Scientist: The starting design is a nanobody against 5-carboxymethyl-2-hydroxymuconate isomerase from Brevundimonas.

Target sequence: MPQITLEHSPHFDGTDWRALALEIHQLCVDVVGATTQACKTRIVRCDDLIIADGDPAQAMVHCDLRILTGRTQEQKTALGEAVQAALLAGVKPYDGPAQISVEIGALDKDNYRKVTLGG

Starting nanobody: EVQLLESGGGEVQPGGSLRLSCAASGFIVSKAWMSWYRQAPGKQREWVSTILRNGLTLYAESVKGRFTISRDNAKNTLYLQMSSLRAEDTAVYYCAAAVEIGGFNNLLLYWGQGTLVTVKP

Backbone model:
């Protein structure tokens, strides 16, 4: 049930975000045993970002990836590293300062609710 | 001090093979993410392949099935085995490492100086 948010600064507008999101979905399948149908990614372009000292050349990408509880810490670490590596590889090249971060969080299995329509 | 030194580049005929090496110092290659990038004349640098600390390998679509990334932990060295080379593989190839600094999974990206691969037309 991966819930994925990719937030990015405008420096990365030329990135193929759809392809990158689908790659991240595949990593969720391969590394932590999710299903493709369960993966959902939203892409958020951040128009006004203040990073560190405020120099506008500073860029960022942040991935918040939440999965149901029950995976081991080793699985979560492996997923986080794979996703961060995929982001580093897949974002539009940028020669300025940039920070790419990933946090693997939890969806509480007792409080998460989903219904599927049409399928 | 983190240093990366690429070698193994050269001229090769289409269809040929080369193995690139990247000797690392200042960190242990198995504790870093290691990558190959390349830059053709007049083009932006593009990602080629990555090997993660747990051994998972990732490849750009353009090189899948032809290139293999690997590491030798005893020699602290990263490799790129390139086969079925084509003219479009001509580029300067760079080794890169994402190395943990200061704890809290904070990584800094380091680059080598590059090695030239030329595939004759």
């Amino acid at each position: 049930m991966p819930q994925i948010t990719l937030e990015h600064s405008p420096h990365f507008d030329g990135t193929d975000w759809r392809a990158l999101a689908l790659e991240i979905h595949q990593l969720c399948v391969d590394v932590v045993g999710a299903t493709t149908q369960a993966c959902k990614t939203r892409i958020v372009r951040c128009d006004d970002l203040i990073i560190a000292d405020g120099d506008p050349a500073q860029a960022m990408v942040h991935c918040d990836l939440r999965i149901l509880t029950g995976r081991t810490q080793e699985q979560k670490t492996a997923l986080g590293e794979a996703v961060q590596a995929a982001l580093l590889a897949g974002v539009k090249p940028y020669d300025g300062p940039a920070q790419i971060s990933v946090e693997i969080g939890a969806l509480d299995k007792d409080n998460y609710r989903k219904v599927t329509l049409g399928g | 001090e983190v240093q990366l030194l690429e070698s193994g580049g050269g001229e090769v005929q289409p269809g040929g093979s080369l193995r690139l090496s990247c000797a690392a110092s200042g960190f242990i290659v198995s504790k870093a993410w290691m990558s190959w990038y390349r830059q053709a004349p007049g083009k932006q640098r593009e990602w080629v392949s990555t090997i993660l600390r747990n051994g998972l390998t990732l490849y750009a679509e353009s090189v899948k099935g032809r290139f293999t990334i690997s590491r030798d932990n005893a020699k602290n060295t990263l490799y790129l085995q390139m086969s079925s080379l084509r003219a479009e593989d001509t580029a300067v190839y760079y080794c890169a490492a994402a190395v943990e600094i200061g704890g809290f999974n904070n990584l800094l990206l380091y680059w080598g100086q590059g090695t030239l691969v030329t595939v004759k037309p």

How does it sit?

Colleague: It lies against a mostly helical patch. Numbering each chain sequentially, rather than by an antibody scheme, the binder's Trp33 in CDR1 rests on target Glu81, Gln84 and Ala85. In CDR2, Leu52 meets target Ala82, and Arg53 forms a salt bridge with target Glu81. Leu109 in CDR3 touches target Leu88, while framework Trp47 and Gln44 contact target Ala89 and Pro93, respectively. All structures and effects on binding here are computed predictions, not laboratory measurements.

Scientist: With that nanobody as the template, what happens on changing Leu52 to Trp, Arg53 to His and Leu107 to Gln?

Colleague: Predicted binding is greatly reduced. The design has no reliable placement, so its contacts are unknown. Tryptophan may crowd target Ala82, and mostly neutral histidine is a poor salt-bridge partner, but neither effect can be separated from replacing CDR3's Leu107, which grazed target Gln84.

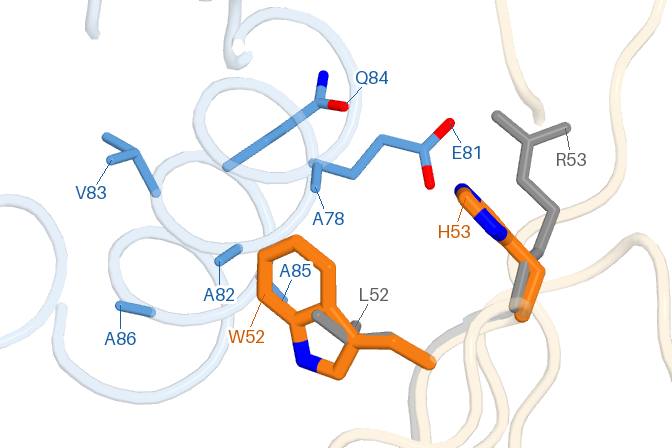
Leu52 to Trp and Arg53 to His, overlaid on the template pose near target Glu81 and Ala82, with old side chains gray, new ones orange and target residues blue. Each close-up shows one of several predicted models, with close polar atoms joined by dashes; a bond that most other predictions lack is treated as absent in the text.

Scientist: What about Trp33 to Arg alone?

Colleague: It is predicted to destabilize the complex. Arginine keeps the contacts with target Glu81, Gln84 and Ala85 and adds a hydrogen bond to Gln84, but the binder shifts. An extra bond need not mean a better fit.

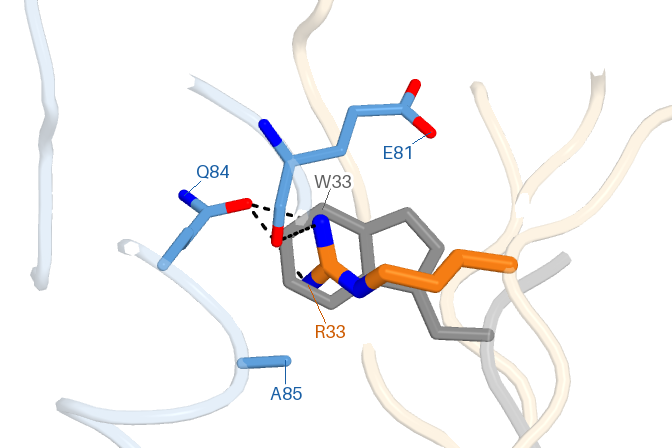
Trp33 to Arg beside target Glu81, Gln84 and Ala85.

Scientist: And Trp33 to Pro, Leu52 to Ile and Phe104 to Asp?

Colleague: Predicted binding is essentially unchanged, so the template stays. Pro33 retains only target Glu81, and Leu109 leaves target Leu88. However, Ile52 spans target Ala78, Glu81 and Ala82, Thr50 meets target Ala85, and Arg53 adds packing and a backbone hydrogen bond with Glu81. Gains may offset losses. Position 104 in CDR3 makes no lasting contact either way.

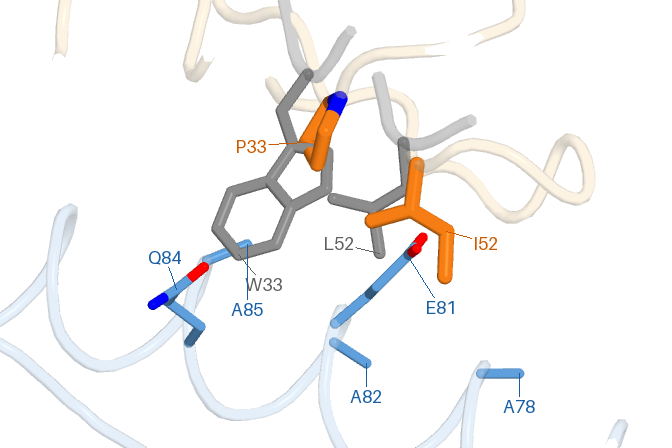
Leu52 to Ile and Trp33 to Pro near target Ala78, Glu81, Ala82 and Gln84.

Scientist: What does Arg53 to Ser do?

Colleague: The modelled interface deteriorates. Short, neutral serine only brushes target Glu81, and the salt bridge disappears, suggesting that this position needs reach and positive charge.

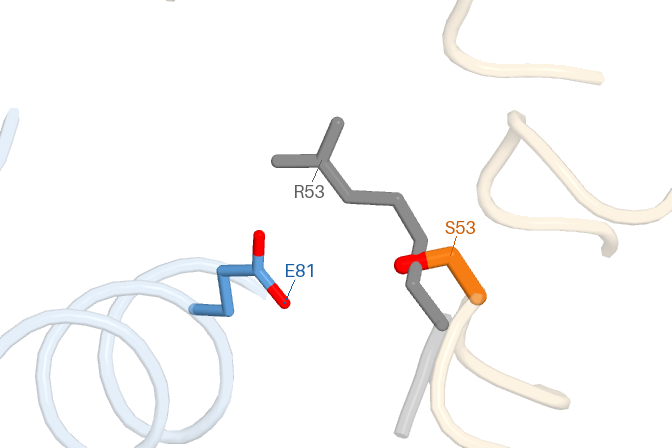
Arg53 to Ser beside target Glu81.

Scientist: Suppose Leu52 to Ile comes with Arg53 to His?

Colleague: That design is inferior by the score. Its pose is uncertain, but since isoleucine was tolerated in an earlier combination, giving up arginine's pairing with target Glu81 is the likelier cause.

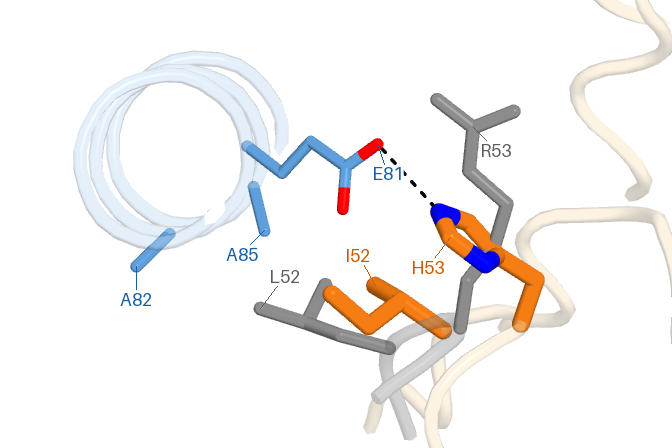
Leu52 to Ile and Arg53 to His near target Glu81, Ala82 and Ala85.

Scientist: How does Leu52 to Val fare?

Colleague: It is a large predicted loss, and no dependable pose emerges. Valine is hydrophobic too, but one carbon smaller, and may fall short of target Ala82, whose methyl side chain offers little reach of its own.

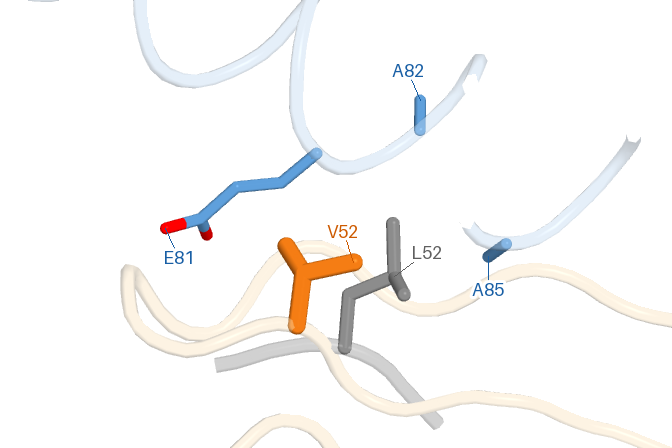
Leu52 to Val near target Glu81, Ala82 and Ala85.

Scientist: And Arg53 to Ser together with Leu109 to Tyr?

Colleague: The pair is predicted to destabilize the complex severely, leaving its geometry unresolved. Serine alone cost less, so tyrosine appears to add harm, perhaps because its larger, polar-tipped ring fits poorly where leucine met target Leu88.

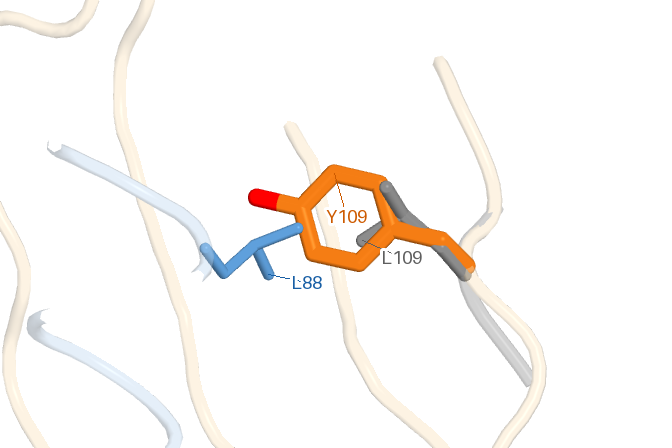
Leu109 to Tyr, overlaid on the template pose beside target Leu88.

Scientist: What about Trp33 to Leu with Leu52 to Ile?

Colleague: They are about level by the score and are not adopted. Leu33 keeps target Glu81 but gives up Gln84 and Ala85. Meanwhile, Ile52 adds target Ala78 and Glu81, and Arg53 settles against Glu81. Broader CDR2 packing may compensate for the missing ring.

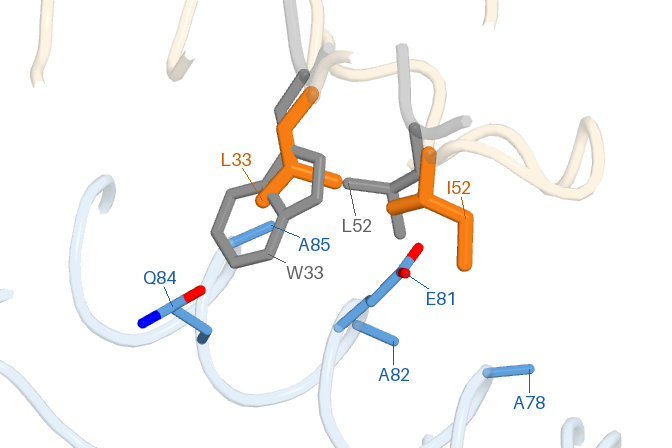
Leu52 to Ile and Trp33 to Leu near target Ala78, Glu81, Gln84 and Ala85.

Scientist: Elsewhere in CDR2, what does Leu58 to Arg do?

Colleague: Predicted binding is improved, and this design becomes the template. Leucine only skimmed target Leu27 and Ala85, whereas arginine lies against target Ala86 and forms a salt bridge with Glu23. Its length seems to bring a positive charge to an acid that leucine could not use.

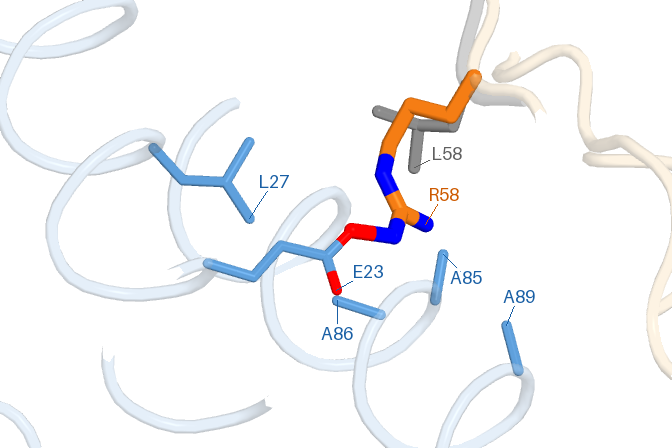
Leu58 to Arg among target Glu23, Leu27, Ala85 and Ala86.

Scientist: From there, what about Leu52 to Arg and Leu107 to Phe?

Colleague: They bring a large predicted loss, with no trustworthy pose. Burying a charge against target Ala82 could be costly, although the bulkier ring at 107, near target Gln84, may also matter.

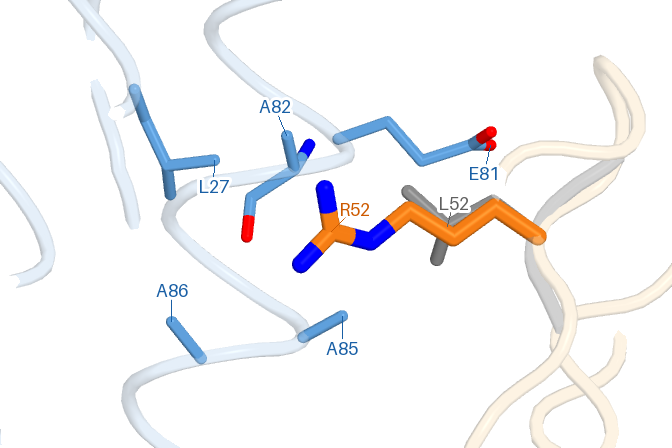
Leu52 to Arg, overlaid on the template pose near target Glu81, Ala82 and Ala85.

Scientist: And Thr50 to Met, in CDR2?

Colleague: Predicted binding is reduced. Methionine presses on target Ala85, which threonine scarcely reached, and the binder's Leu52 gains contact there too. These added contacts do not explain the loss.

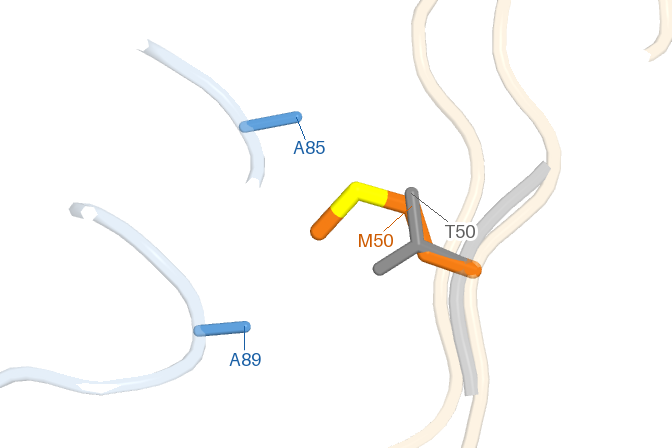
Thr50 to Met beside target Ala85 and Ala89.

Scientist: What follows from Asn54 to Ser with Arg58 to Ser?

Colleague: The modelled interface deteriorates. Position 54 in CDR2 loses its faint touch on target Ala78 and Glu81, position 58 loses target Glu23 and Ala86, and the binder moves. Removing Arg58's salt bridge and packing is plausibly the larger cost, though it is not isolated here.

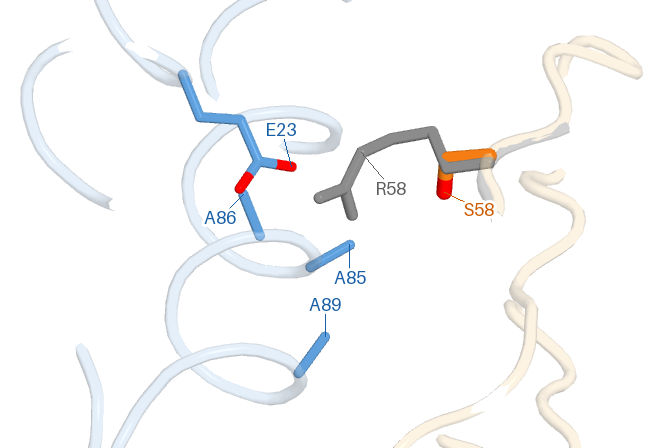
Arg58 to Ser near target Glu23 and Ala86.

Scientist: How about Leu52 to Ile and Arg53 to Lys?

Colleague: Together they are predicted to stabilize the complex, and both enter the template. Ile52 extends from target Ala82 to Ala78 and Glu81. Lys53 preserves arginine's salt bridge, packing and backbone hydrogen bond with Glu81. Elsewhere, Trp33 gains a hydrogen bond to target Gln84, framework Tyr37 meets target Ala89, and Arg58 reaches target Leu27. The pair seems to seat the whole binder more snugly.

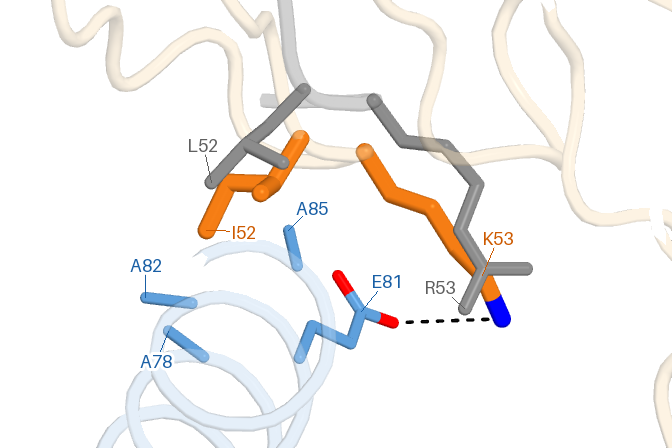
Leu52 to Ile and Arg53 to Lys beside target Ala78, Glu81 and Ala82.

Scientist: On that template, what does Ile52 to Lys do?

Colleague: Predicted binding falls sharply, and the binder cannot be placed with confidence. Lysine probably pays a penalty for shedding water where isoleucine fitted against target Ala78 and Ala82, even with Glu81 nearby.

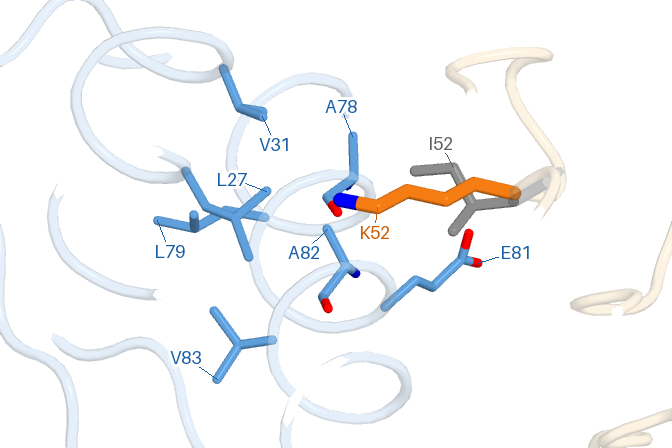
Ile52 to Lys, overlaid on the template pose near target Ala78, Glu81 and Ala82.

Scientist: And Arg58 to Lys with Leu109 to Phe?

Colleague: That design is far inferior by the score, without a settled pose. Lysine might not reproduce arginine's contacts with target Glu23, Leu27 and Ala86, or phenylalanine might crowd target Leu88. Preserving charge and hydrophobicity is evidently not enough.

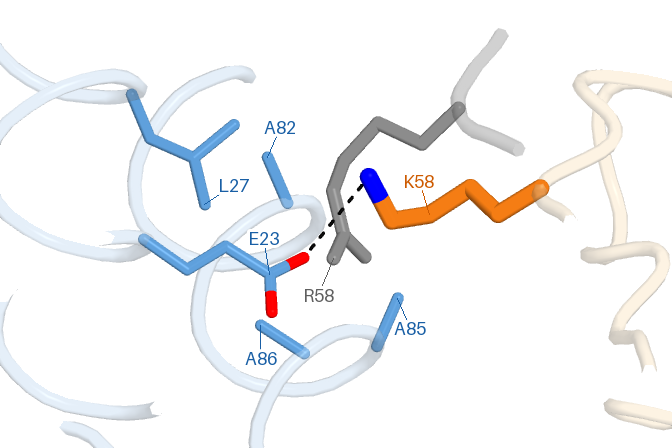
Arg58 to Lys near target Glu23, Leu27 and Ala86.

Scientist: What about Ile52 to Leu, Lys53 to Arg and Asn106 to Asp?

Colleague: They give a predicted loss. Leu52 touches only target Ala82, and Arg53 keeps the salt bridge to target Glu81 but lacks the backbone hydrogen bond. Trp33's bond to target Gln84 and Tyr37's contact with target Ala89 also go. Position 106 in CDR3 has no persistent contact, so reverting the CDR2 pair is the likelier cause.

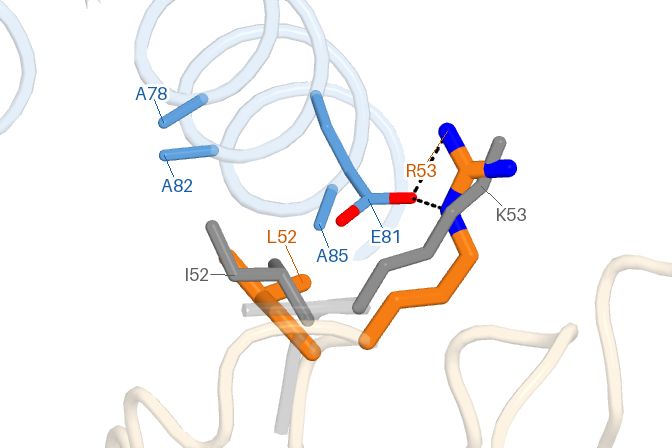
Ile52 to Leu and Lys53 to Arg beside target Ala78, Glu81 and Ala82.

Scientist: How does Ile52 to Val compare?

Colleague: It is predicted to destabilize the complex greatly, and no clear pose remains. Valine shares isoleucine's branching near the backbone, so the missing carbon appears important for covering target Ala78, Glu81 and Ala82.

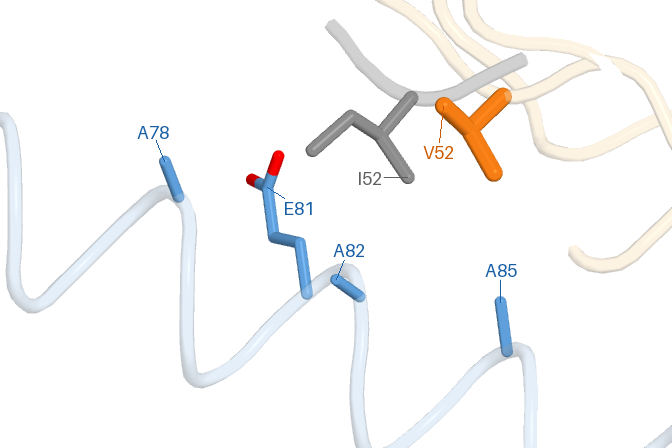
Ile52 to Val near target Ala78, Glu81 and Ala82.

Scientist: And Ile52 to Leu, Leu107 to Ile and Leu109 to Asn?

Colleague: Predicted binding is much reduced, and the new contacts are uncertain. Leucine may narrow the packing at 52, while polar asparagine should suit target Leu88 poorly. The replacement at 107, on the fringe by target Gln84, cannot be judged separately.

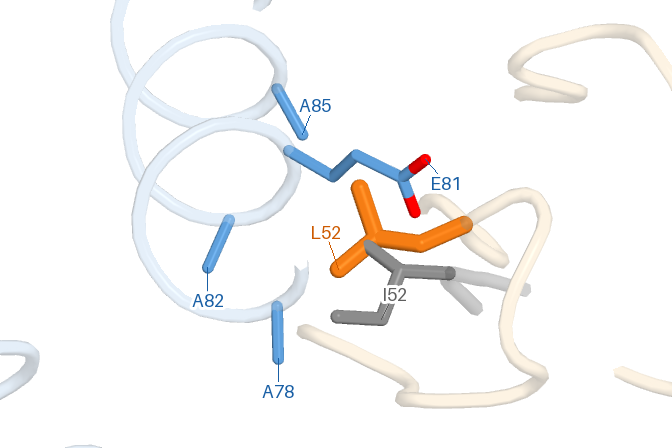
Ile52 to Leu near target Ala78, Glu81 and Ala82.

Scientist: What happens with Lys53 to Arg, Asn54 to Ala and Asn106 to Asp?

Colleague: The modelled interface improves, making this the template. Arg53 keeps all of lysine's interactions with target Glu81, Ala54 grazes target Ala78 as asparagine did, and Asp106 has no stable partner. The contacts do not explain the gain, and no single replacement can take the credit.

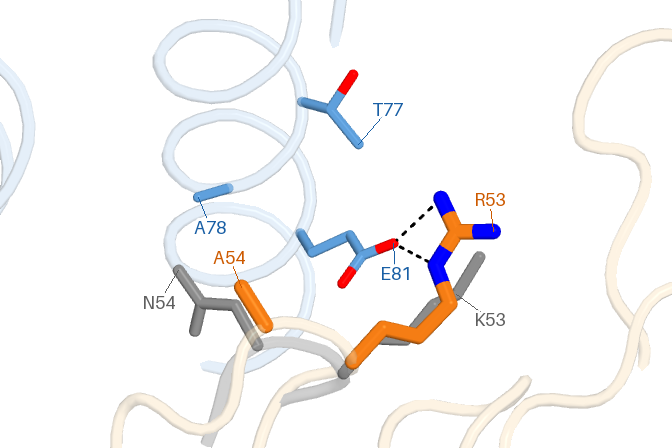
Lys53 to Arg and Asn54 to Ala beside target Thr77, Ala78 and Glu81.

Scientist: Which design is best overall?

Colleague: That one, which is far superior to the start by the score and has a confidently predicted interface. It carries Leu52 to Ile, Asn54 to Ala, Leu58 to Arg and Asn106 to Asp.

Its sequence is: EVQLLESGGGEVQPGGSLRLSCAASGFIVSKAWMSWYRQAPGKQREWVSTIIRAGLTRYAESVKGRFTISRDNAKNTLYLQMSSLRAEDTAVYYCAAAVEIGGFNDLLLYWGQGTLVTVKP

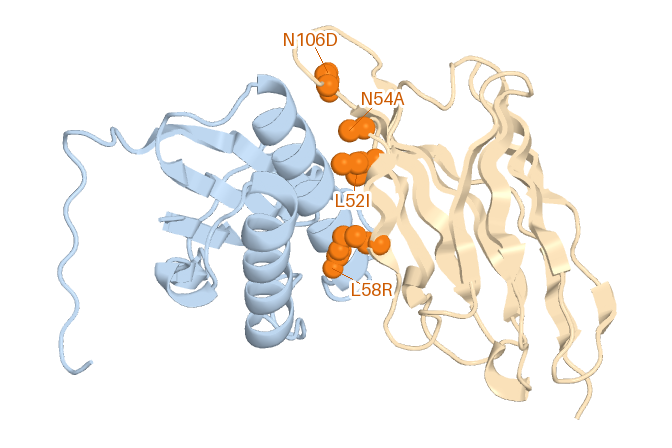
The whole final complex, with the target pale blue, the binder pale orange and side chains that differ from the start as orange spheres.

Scientist: So what does this target want from a binder?

Colleague: The predictions favor closely fitted hydrophobic side chains along its alanine-rich helix, with a positive partner for target Glu81. That means isoleucine at binder position 52, covering target Ala78, Glu81 and Ala82, and arginine or lysine at 53. Arginine is favored at 58, although its earlier salt bridge to target Glu23 is not seen in the final model, where it rests on target Leu27.

Trp33 covers target Glu81, Gln84, Ala85 and Leu88, though smaller residues are tolerated alongside Ile52. Leu109 also meets target Leu88, Tyr37 and Trp47 share target Ala89, and Gln44 contacts target Pro93.

The predictions disfavor valine or a positive charge at 52, serine at 53, arginine at 33 and methionine at 50. On the weaker evidence of combined replacements, they also argue against tryptophan at 52, histidine at 53, serine or lysine at 58, and aromatic or polar substitutes for Leu109.